Biochemist: The target is the TNase-like domain-containing protein from Tetrabaena socialis, possibly just one domain of it. Target sequence: MDPSAWTAWTTSTTPHFSVADLRCWARLLDVHDGDTIAVAAEVLPGHTYQLRIRLAGIDAPEMSRVNVSAEDARRRLVGLLAPTVQVNTTAHMTRGEMQRALQADVNLVFIKCMQMDKYGRVLAHVARGPDEEHVQDILLREGHARAYDGGTRIS
The binder is an 83-residue minibinder. Starting sequence: SDMNLTQIPALARQARKALASGRLERLGGVEANVQPYVDSFRKEYPDQSEVSEETRERFAELEGLLPQLKAAHQAQAEAERAQ

This is the structural model for those sequences.
């Protein structure tokens, strides 16, 4: 190891951590709403991290105590990504209840990571496998989400 | 590689648990979980020369459980429709 090799790394020359272009199977850990999930993914060989995933290209209704459309979108996303979980069609699942349900069985998803957003979420395409339809396209087709590109109008 | 091979034993345990329970929703959900993973493994490692002997053995166990899941799922679905 050459100690002088470290002198080249400055705040301007050292890139921020990024998972862009990562493509892998991951374990579903949480479904927060219709467009945000958490997964366990092996980002580096032998090292698994929790990633907060934002479904790229769509915007689901915001969760609220009175937003039935947001609950429907979240439940549909669980149904698409976690076939071992029975979702109640009328009752809200708390975050703890959702996490416990997803911890009871391994549900695997396939992620294709893009850049991280300013909130530390990884923008990604998510599917049931590398050749399977992206859940974003399913949610759009079923009316659970609308097209969105992170602040630029998609027409 | 795109595959996380450490999950094979967990999927196998999940499949065996579903078979032991015989519950329809468990059998169906686990089959839906396992099928895409097995298909992906076959596509990524068609001759399996690129994976360890241990991984090949663990995958063979999981792969062998998939037809059992399908048969049990179908049989249970037929039984519950008859009720």
């Amino acid at each position: 190891m050459d100690p002088s090799a470290w002198t080249a790394w400055t705040t301007s020359t050292t890139p921020h951590f990024s998972v862009a272009d990562l493509r892998c199977w991951a374990r579903l850990l949480d479904v927060h709403d219709g467009d945000t999930i958490a997964v366990a993914a092996e980002v580096l060989p032998g090292h698994t991290y929790q990633l907060r995933i934002r479904l790229a290209g769509i915007d689901a209704p915001e969760m609220s105590r009175v937003n039935v459309s947001a609950e429907d979108a979240r439940r549909r996303l669980v149904g698409l990504l976690a076939p071992t979980v029975q979702v109640n069609t009328t009752a809200h699942m708390t975050r703890g209840e959702m996490q416990r349900a997803l911890q009871a069985d391994v549900n695997l998803v396939f992620i294709k990571c893009m850049q991280m957003d300013k909130y530390g979420r990884v923008l990604a395409h998510v599917a049931r496998g590398p050749d399977e339809e992206h859940v974003q396209d399913i949610l759009l087709r079923e009316g659970h989400a609308r097209a969105y590109d992170g602040g630029t109008r998609i027409s | 590689s795109d595959m996380n091979l450490t999950q094979i034993p967990a999927l196998a345990r999940q499949a065996r648990k579903a078979l032991a329970s015989g519950r329809l929703e468990r059998l169906g959900g686990v089959e839906a979980n396992v099928q895409p993973y097995v298909d992906s493994f076959r596509k990524e490692y068609p001759d399996q020369s690129e994976v360890s002997e241990e991984t090949r053995e663990r995958f063979a166990e999981l792969e062998g459980l998939l037809p059992q899941l399908k048969a049990a799922h179908q049989a249970q679905a037929e039984a519950e429709r008859a009720q």
Everything we say about structure or binding is a structure prediction model's opinion of the interface; none of it was measured at the bench. The first mutant is Q14D. In the parent sequence, Q14 sits on the binder's helix 1, and its side chain hydrogen-bonds to the backbone of the target's V106. With Q14D, is binding to the target tightened or loosened?

Structural biologist: Loosened, and by a large margin, in the prediction. The model no longer settles on a confident placement for D14, so there are no new contacts to read. Aspartate is shorter than glutamine and negatively charged, and the target's D105 is right next to V106, so repulsion may contribute. The parent sequence stays as it was.

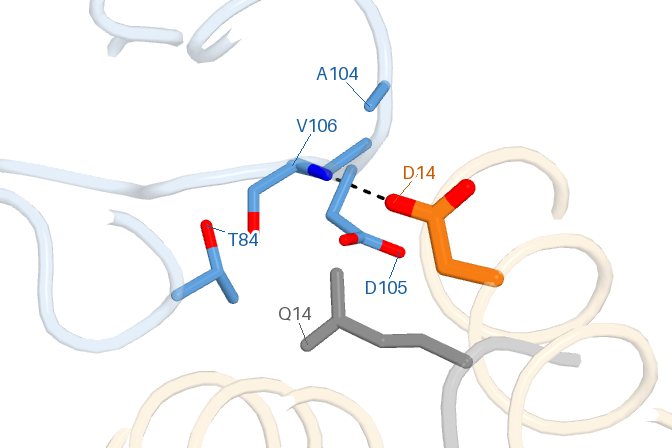
Close-up of Q14D, with the old side chain in gray, the new one in orange and the target's T84, A104, D105 and V106 in blue. Throughout, dashed lines are the polar contacts of just the one model drawn; the text counts only contacts that most of the models share.

Biochemist: Next is P36E, on helix 2. P36 only grazes the target's W25 and R128. Would P36E be a gain or a loss for binding to the target?

Structural biologist: A loss, and a large one, as modelled. E36 has no dependable position in the prediction. An acid near R128 might have looked attractive, yet any such attraction doesn't rescue the mutant. The proline's contacts are so slight that they don't explain the size of the drop. P36 is kept.

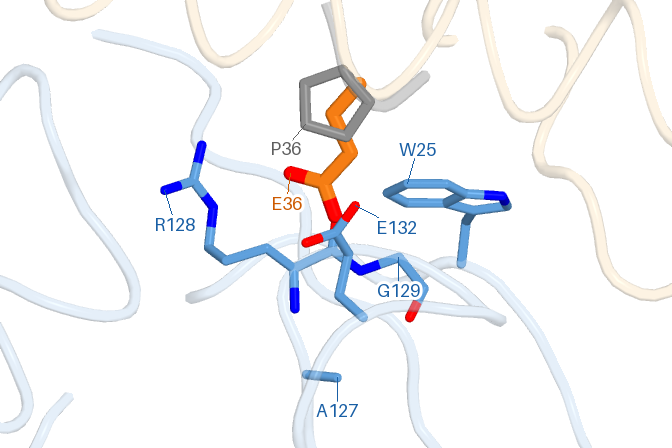
Close-up of P36E, laid onto the earlier design's pose, with the target's W25, A127, R128, G129 and E132.

Biochemist: Then take the charge away and try P36A at the same spot, against the same parent sequence. Choose one label for P36A: beneficial, detrimental, or neutral.

Structural biologist: Detrimental, again strongly, by prediction. A36 isn't placed with confidence either. Since a small uncharged residue fails as badly as an acid, charge alone can't be the problem; something about proline itself seems to matter here, though the contacts don't show what. The parent sequence is unchanged.

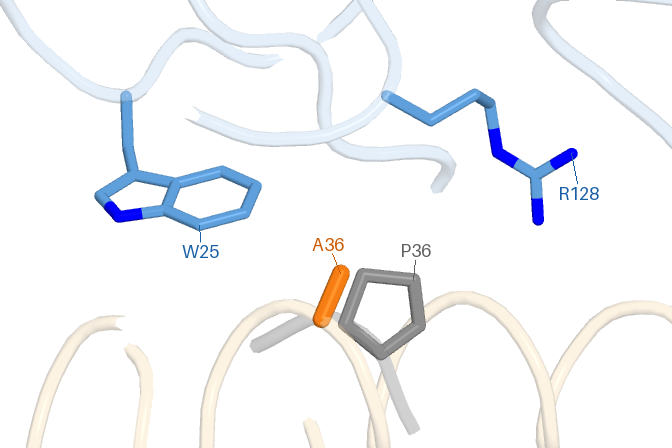
Close-up of P36A, with the target's W25 and R128.

Biochemist: Now the loop ahead of helix 1. M3 lies against the target's W25, which is on a strand. Does binding survive M3V intact?

Structural biologist: No, it is predicted to weaken greatly. The model gives V3 no confident pose against W25. Valine is still hydrophobic but shorter than methionine, so it probably covers less of the tryptophan. M3 stays.

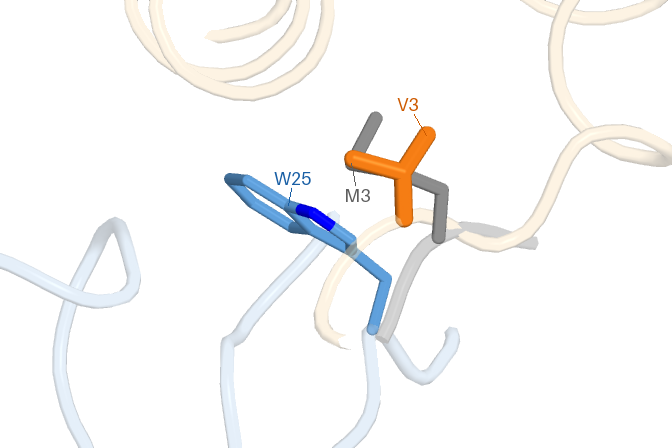
Close-up of M3V, with the target's W25.

Biochemist: Leucine is closer to methionine in size. Would you expect M3L to help this binder engage the target?

Structural biologist: No, it should hinder engagement, according to the model. The loss is plain, though not as severe as valine's. L3 also lacks a trustworthy placement. Both replacements are hydrophobic, so greasiness alone doesn't seem to be enough; methionine's longer, unbranched side chain may suit W25 better. The parent sequence carries on with M3.

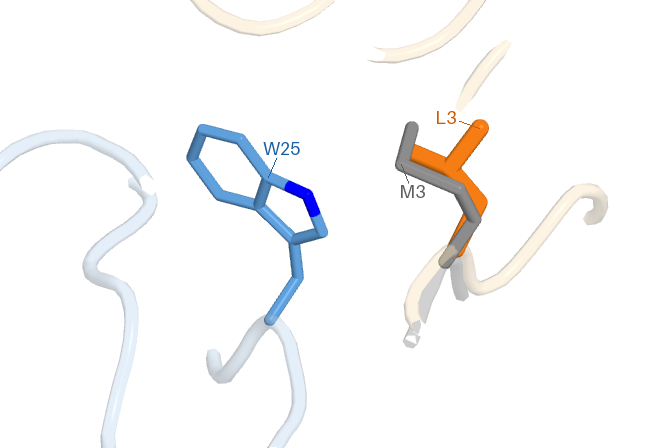
Close-up of M3L, with the target's W25.

Biochemist: K43 is further along helix 2, in a salt bridge with the target's D131, a loop residue. With K43Y, is binding tightened or loosened?

Structural biologist: Loosened, and heavily, in the computed ranking. Y43 has no reliable pose. Tyrosine carries no positive charge, so it can't replace the salt bridge to D131, and that is the likeliest reason. K43 remains.

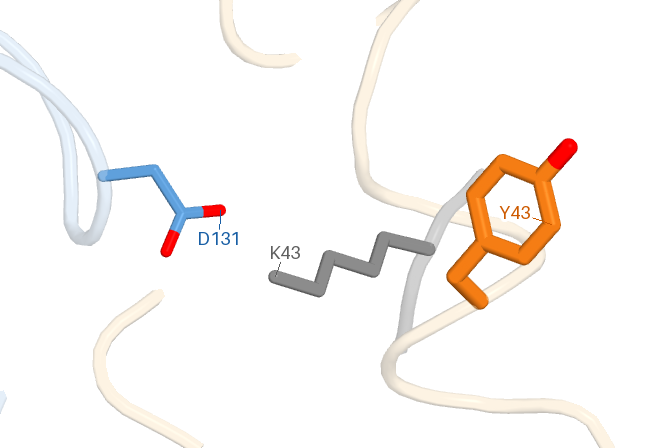
Close-up of K43Y, laid onto the earlier design's pose, with the target's D131.

Biochemist: E25, near the start of helix 2, rests against the target's Q86, in a loop. Would E25Q be a gain or a loss?

Structural biologist: Neither one; the predicted binding is about the same. Q25 keeps its contact with Q86, and its side chain adds a hydrogen bond to the backbone of the target's V85. That extra bond doesn't translate into a better ranking, and the negative charge seems dispensable. The mutation isn't carried forward, so E25 stays.

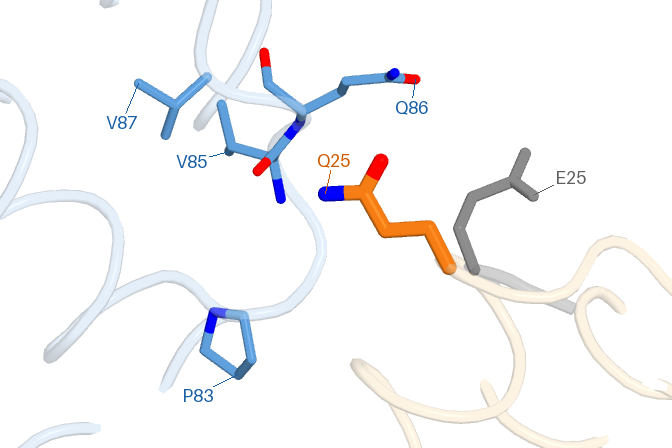
Close-up of E25Q, with the target's P83, V85, Q86 and V87.

Biochemist: Y37, on helix 2, lies against two target strand residues, W25 and L108. Choose a label for Y37Q: beneficial, detrimental, or neutral.

Structural biologist: Detrimental, with a large predicted loss. Q37 can't be placed confidently. Glutamine is polar and has no aromatic ring, so it is probably a poor partner for a tryptophan and a leucine. The parent sequence keeps Y37.

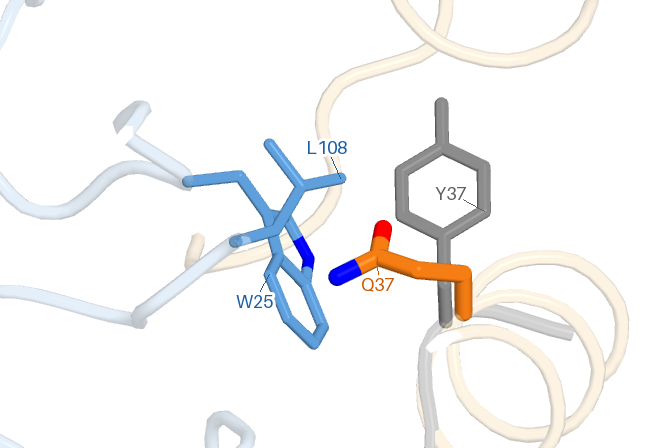
Close-up of Y37Q, laid onto the earlier design's pose, with the target's W25 and L108.

Biochemist: R26, also on helix 2, makes a salt bridge with the target's D105. Does binding survive R26Y intact?

Structural biologist: Yes, and it is predicted to improve. Y26 gives up the salt bridge but hydrogen-bonds to D105 and lies against both D105 and T84. Tyrosine can offer an aromatic surface and a polar group together, which may be why it does well here. R26Y becomes part of the parent sequence.

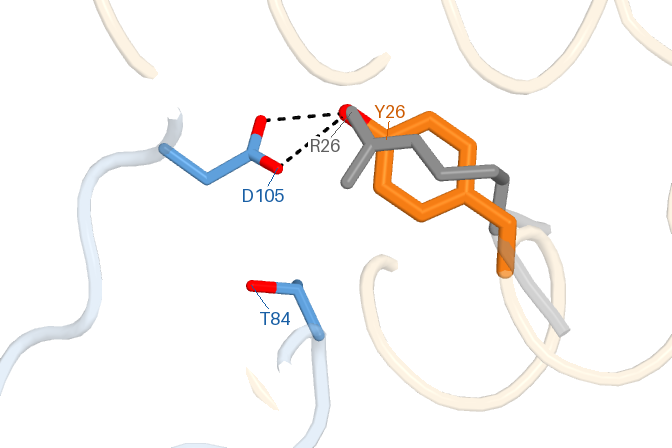
Close-up of R26Y, with the target's T84 and D105.

Biochemist: On that new parent sequence, consider the binder's own R23, in the loop before helix 2. It has no steady contact with the target. Would you expect R23K to help the binder engage?

Structural biologist: No, engagement seems unaffected in the model. K23 has no steady target contact either, and the positive charge is preserved, so a flat result is unsurprising. The parent sequence keeps R23.

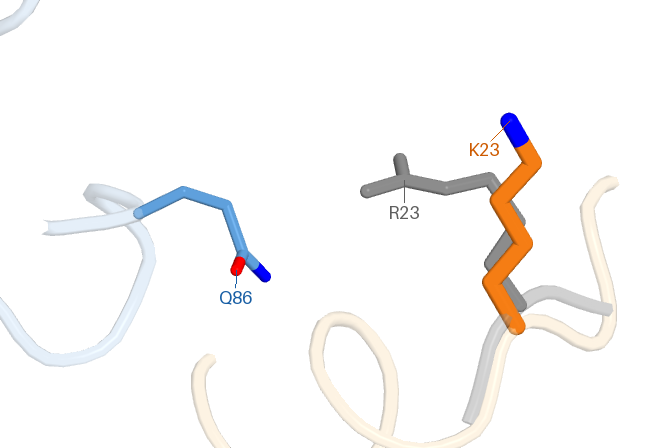
Close-up of R23K, with the target's Q86.

Biochemist: Back to E25, which in this parent sequence only brushes the target's Q86. With E25Y, is binding tightened or loosened?

Structural biologist: Loosened, severely, by the prediction. Y25 has no confident pose. Glutamine was tolerated here, and it is close to glutamate in size; tyrosine is much bulkier, so a lack of room is a reasonable guess. E25 stays.

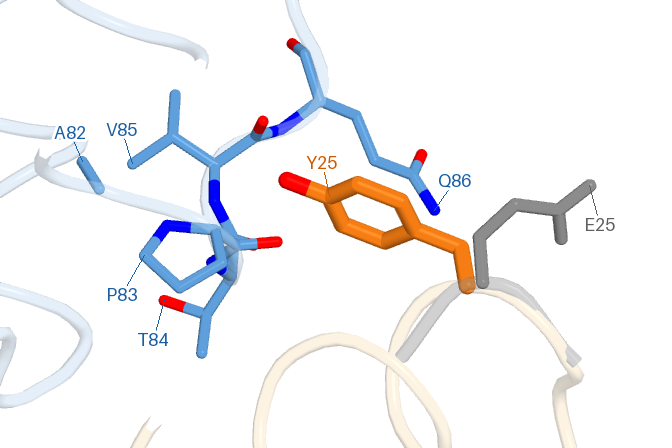
Close-up of E25Y, laid onto the earlier design's pose, with the target's A82, P83, T84, V85 and Q86.

Biochemist: D2 is in the loop at the binder's start. It forms a salt bridge with the target's R23, pairs backbone to backbone with W25, and lies against F110. Would D2N be a gain or a loss?

Structural biologist: A loss, plain rather than drastic, as computed. N2 is placed, but differently: it now sits against the target's C24, and its side chain hydrogen-bonds to the backbone of E42. Asparagine is neutral, so the salt bridge to R23 is gone, and the new contacts apparently don't make up for it. D2 is retained.

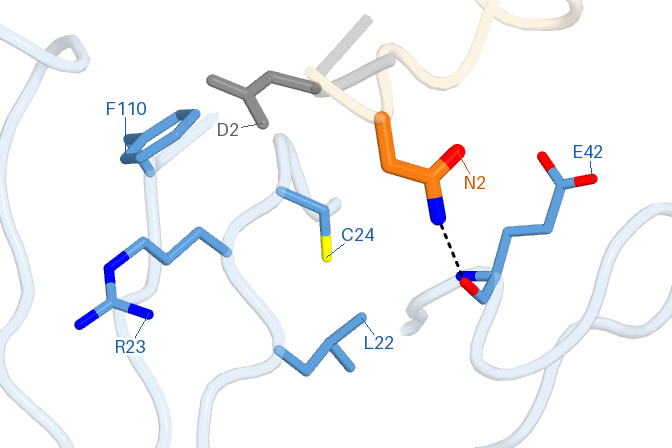
Close-up of D2N, with the target's L22, R23, C24, E42 and F110.

Biochemist: V34, on helix 2, has no steady contact with the target. Choose a label for V34I: beneficial, detrimental, or neutral.

Structural biologist: Beneficial, by prediction. I34 still doesn't steadily touch the target, so any effect must be indirect. The neighboring N33 now lies against the target's T84; isoleucine's slightly larger side chain may have shifted things a little, but the contacts don't settle it. V34I joins the parent sequence.

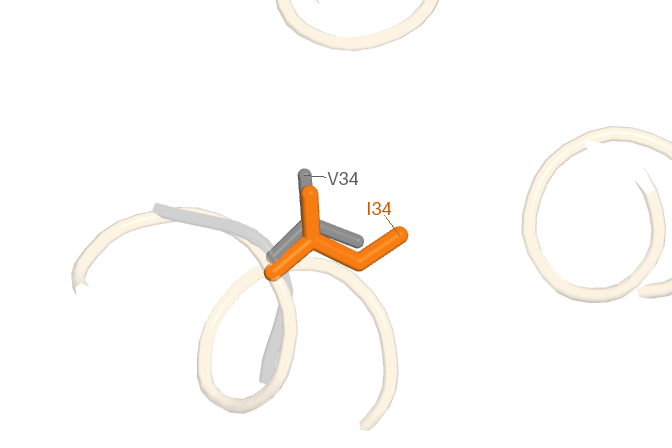
Close-up of V34I, where no target residue is close enough to be drawn.

Biochemist: Y26 now hydrogen-bonds to the target's D105 and lies against it and T84. Does binding survive Y26I intact?

Structural biologist: No, the model expects it to weaken greatly. I26 has no dependable pose. Isoleucine's side chain can neither hydrogen-bond nor carry a charge, so it has nothing polar to offer D105. Y26 stays.

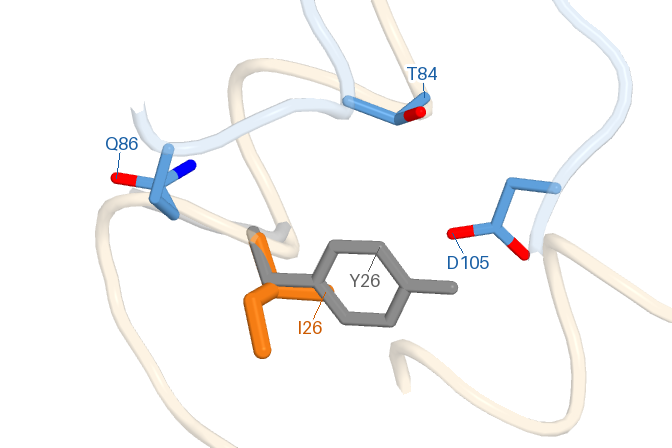
Close-up of Y26I, laid onto the earlier design's pose, with the target's T84, Q86 and D105.

Biochemist: Q7, on helix 1, rests against the target's L108. Would you expect Q7P to help this binder engage the target?

Structural biologist: Yes, it should help, and the predicted gain is large. P7 still sits against L108, and elsewhere P36 now lies against R128. D2, meanwhile, loses its backbone pairing with W25 and its contact with F110. Proline is less polar than glutamine, which may suit L108, but the contacts don't account for so big a gain. Q7P enters the parent sequence.

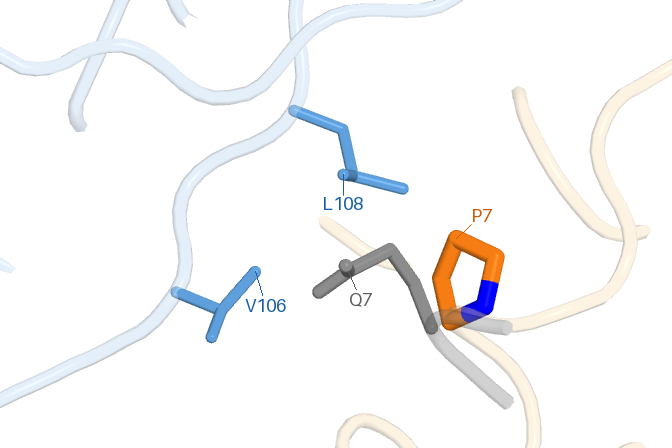
Close-up of Q7P, with the target's V106 and L108.

Biochemist: With that background in place, Y26 can be turned back to arginine. It still hydrogen-bonds to D105 and lies against it and T84. With Y26R, is binding tightened or loosened?

Structural biologist: Seemingly neither; the prediction is about level. R26 restores the salt bridge with D105, while V30 loses its contact with T84. Charge attraction may compensate for the lost tyrosine contacts. So tyrosine's earlier edge over arginine doesn't reappear in this background. The parent sequence keeps Y26.

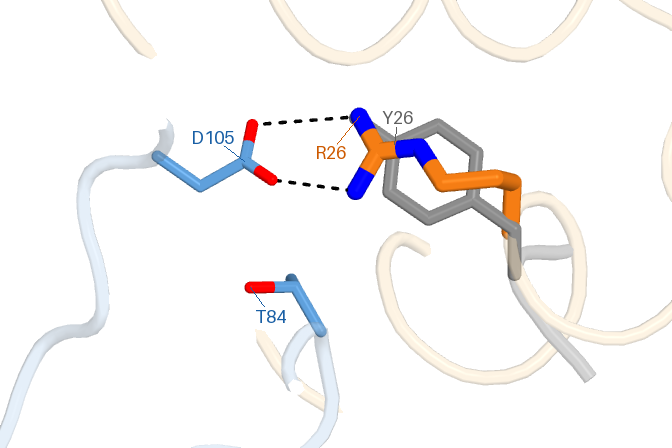
Close-up of Y26R, with the target's T84 and D105.

Biochemist: Where does that leave the best design?

Structural biologist: It is the starting sequence plus R26Y, V34I and Q7P, and it is predicted to bind far better than the start. Final sequence: SDMNLTPIPALARQARKALASGRLEYLGGVEANIQPYVDSFRKEYPDQSEVSEETRERFAELEGLLPQLKAAHQAQAEAERAQ

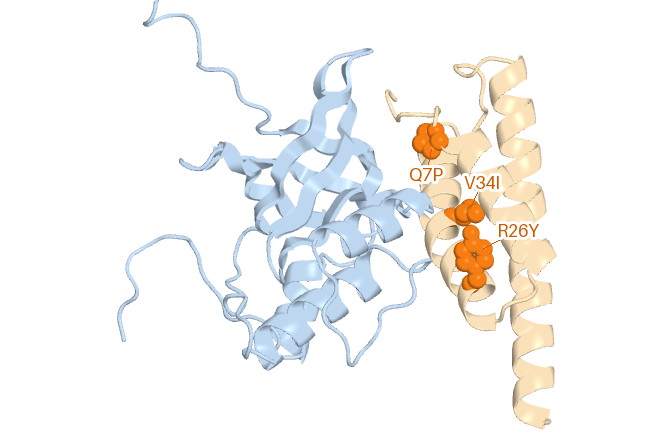
The whole final complex, with the target in pale blue, the binder in pale orange and the side chains that differ from the start as orange spheres.

Biochemist: So what does this target want from a binder?

Structural biologist: The predictions favor a hydrophobic patch first. M3 and Y37 cover W25, while P7, L11 and Y37 meet L108. Keep methionine at 3, since valine and leucine both lose, and keep the aromatic at 37 rather than glutamine.

Around that patch, polar partners matter. Position 14 favors glutamine over aspartate, and position 43 favors a lysine facing D131. Position 26 needs something that can engage D105: tyrosine or arginine, not isoleucine.

Biochemist: And what should be avoided?

Structural biologist: Replacing P36, and putting a bulky tyrosine at 25, where glutamate or glutamine will do. Asparagine at 2 also looked worse, though that was before Q7P changed D2's contacts. The gains from V34I and Q7P are only partly explained, so they are better taken as results for this design than as general rules. L11, N33 and S40 also touch the target in the final model, but no mutation tested them.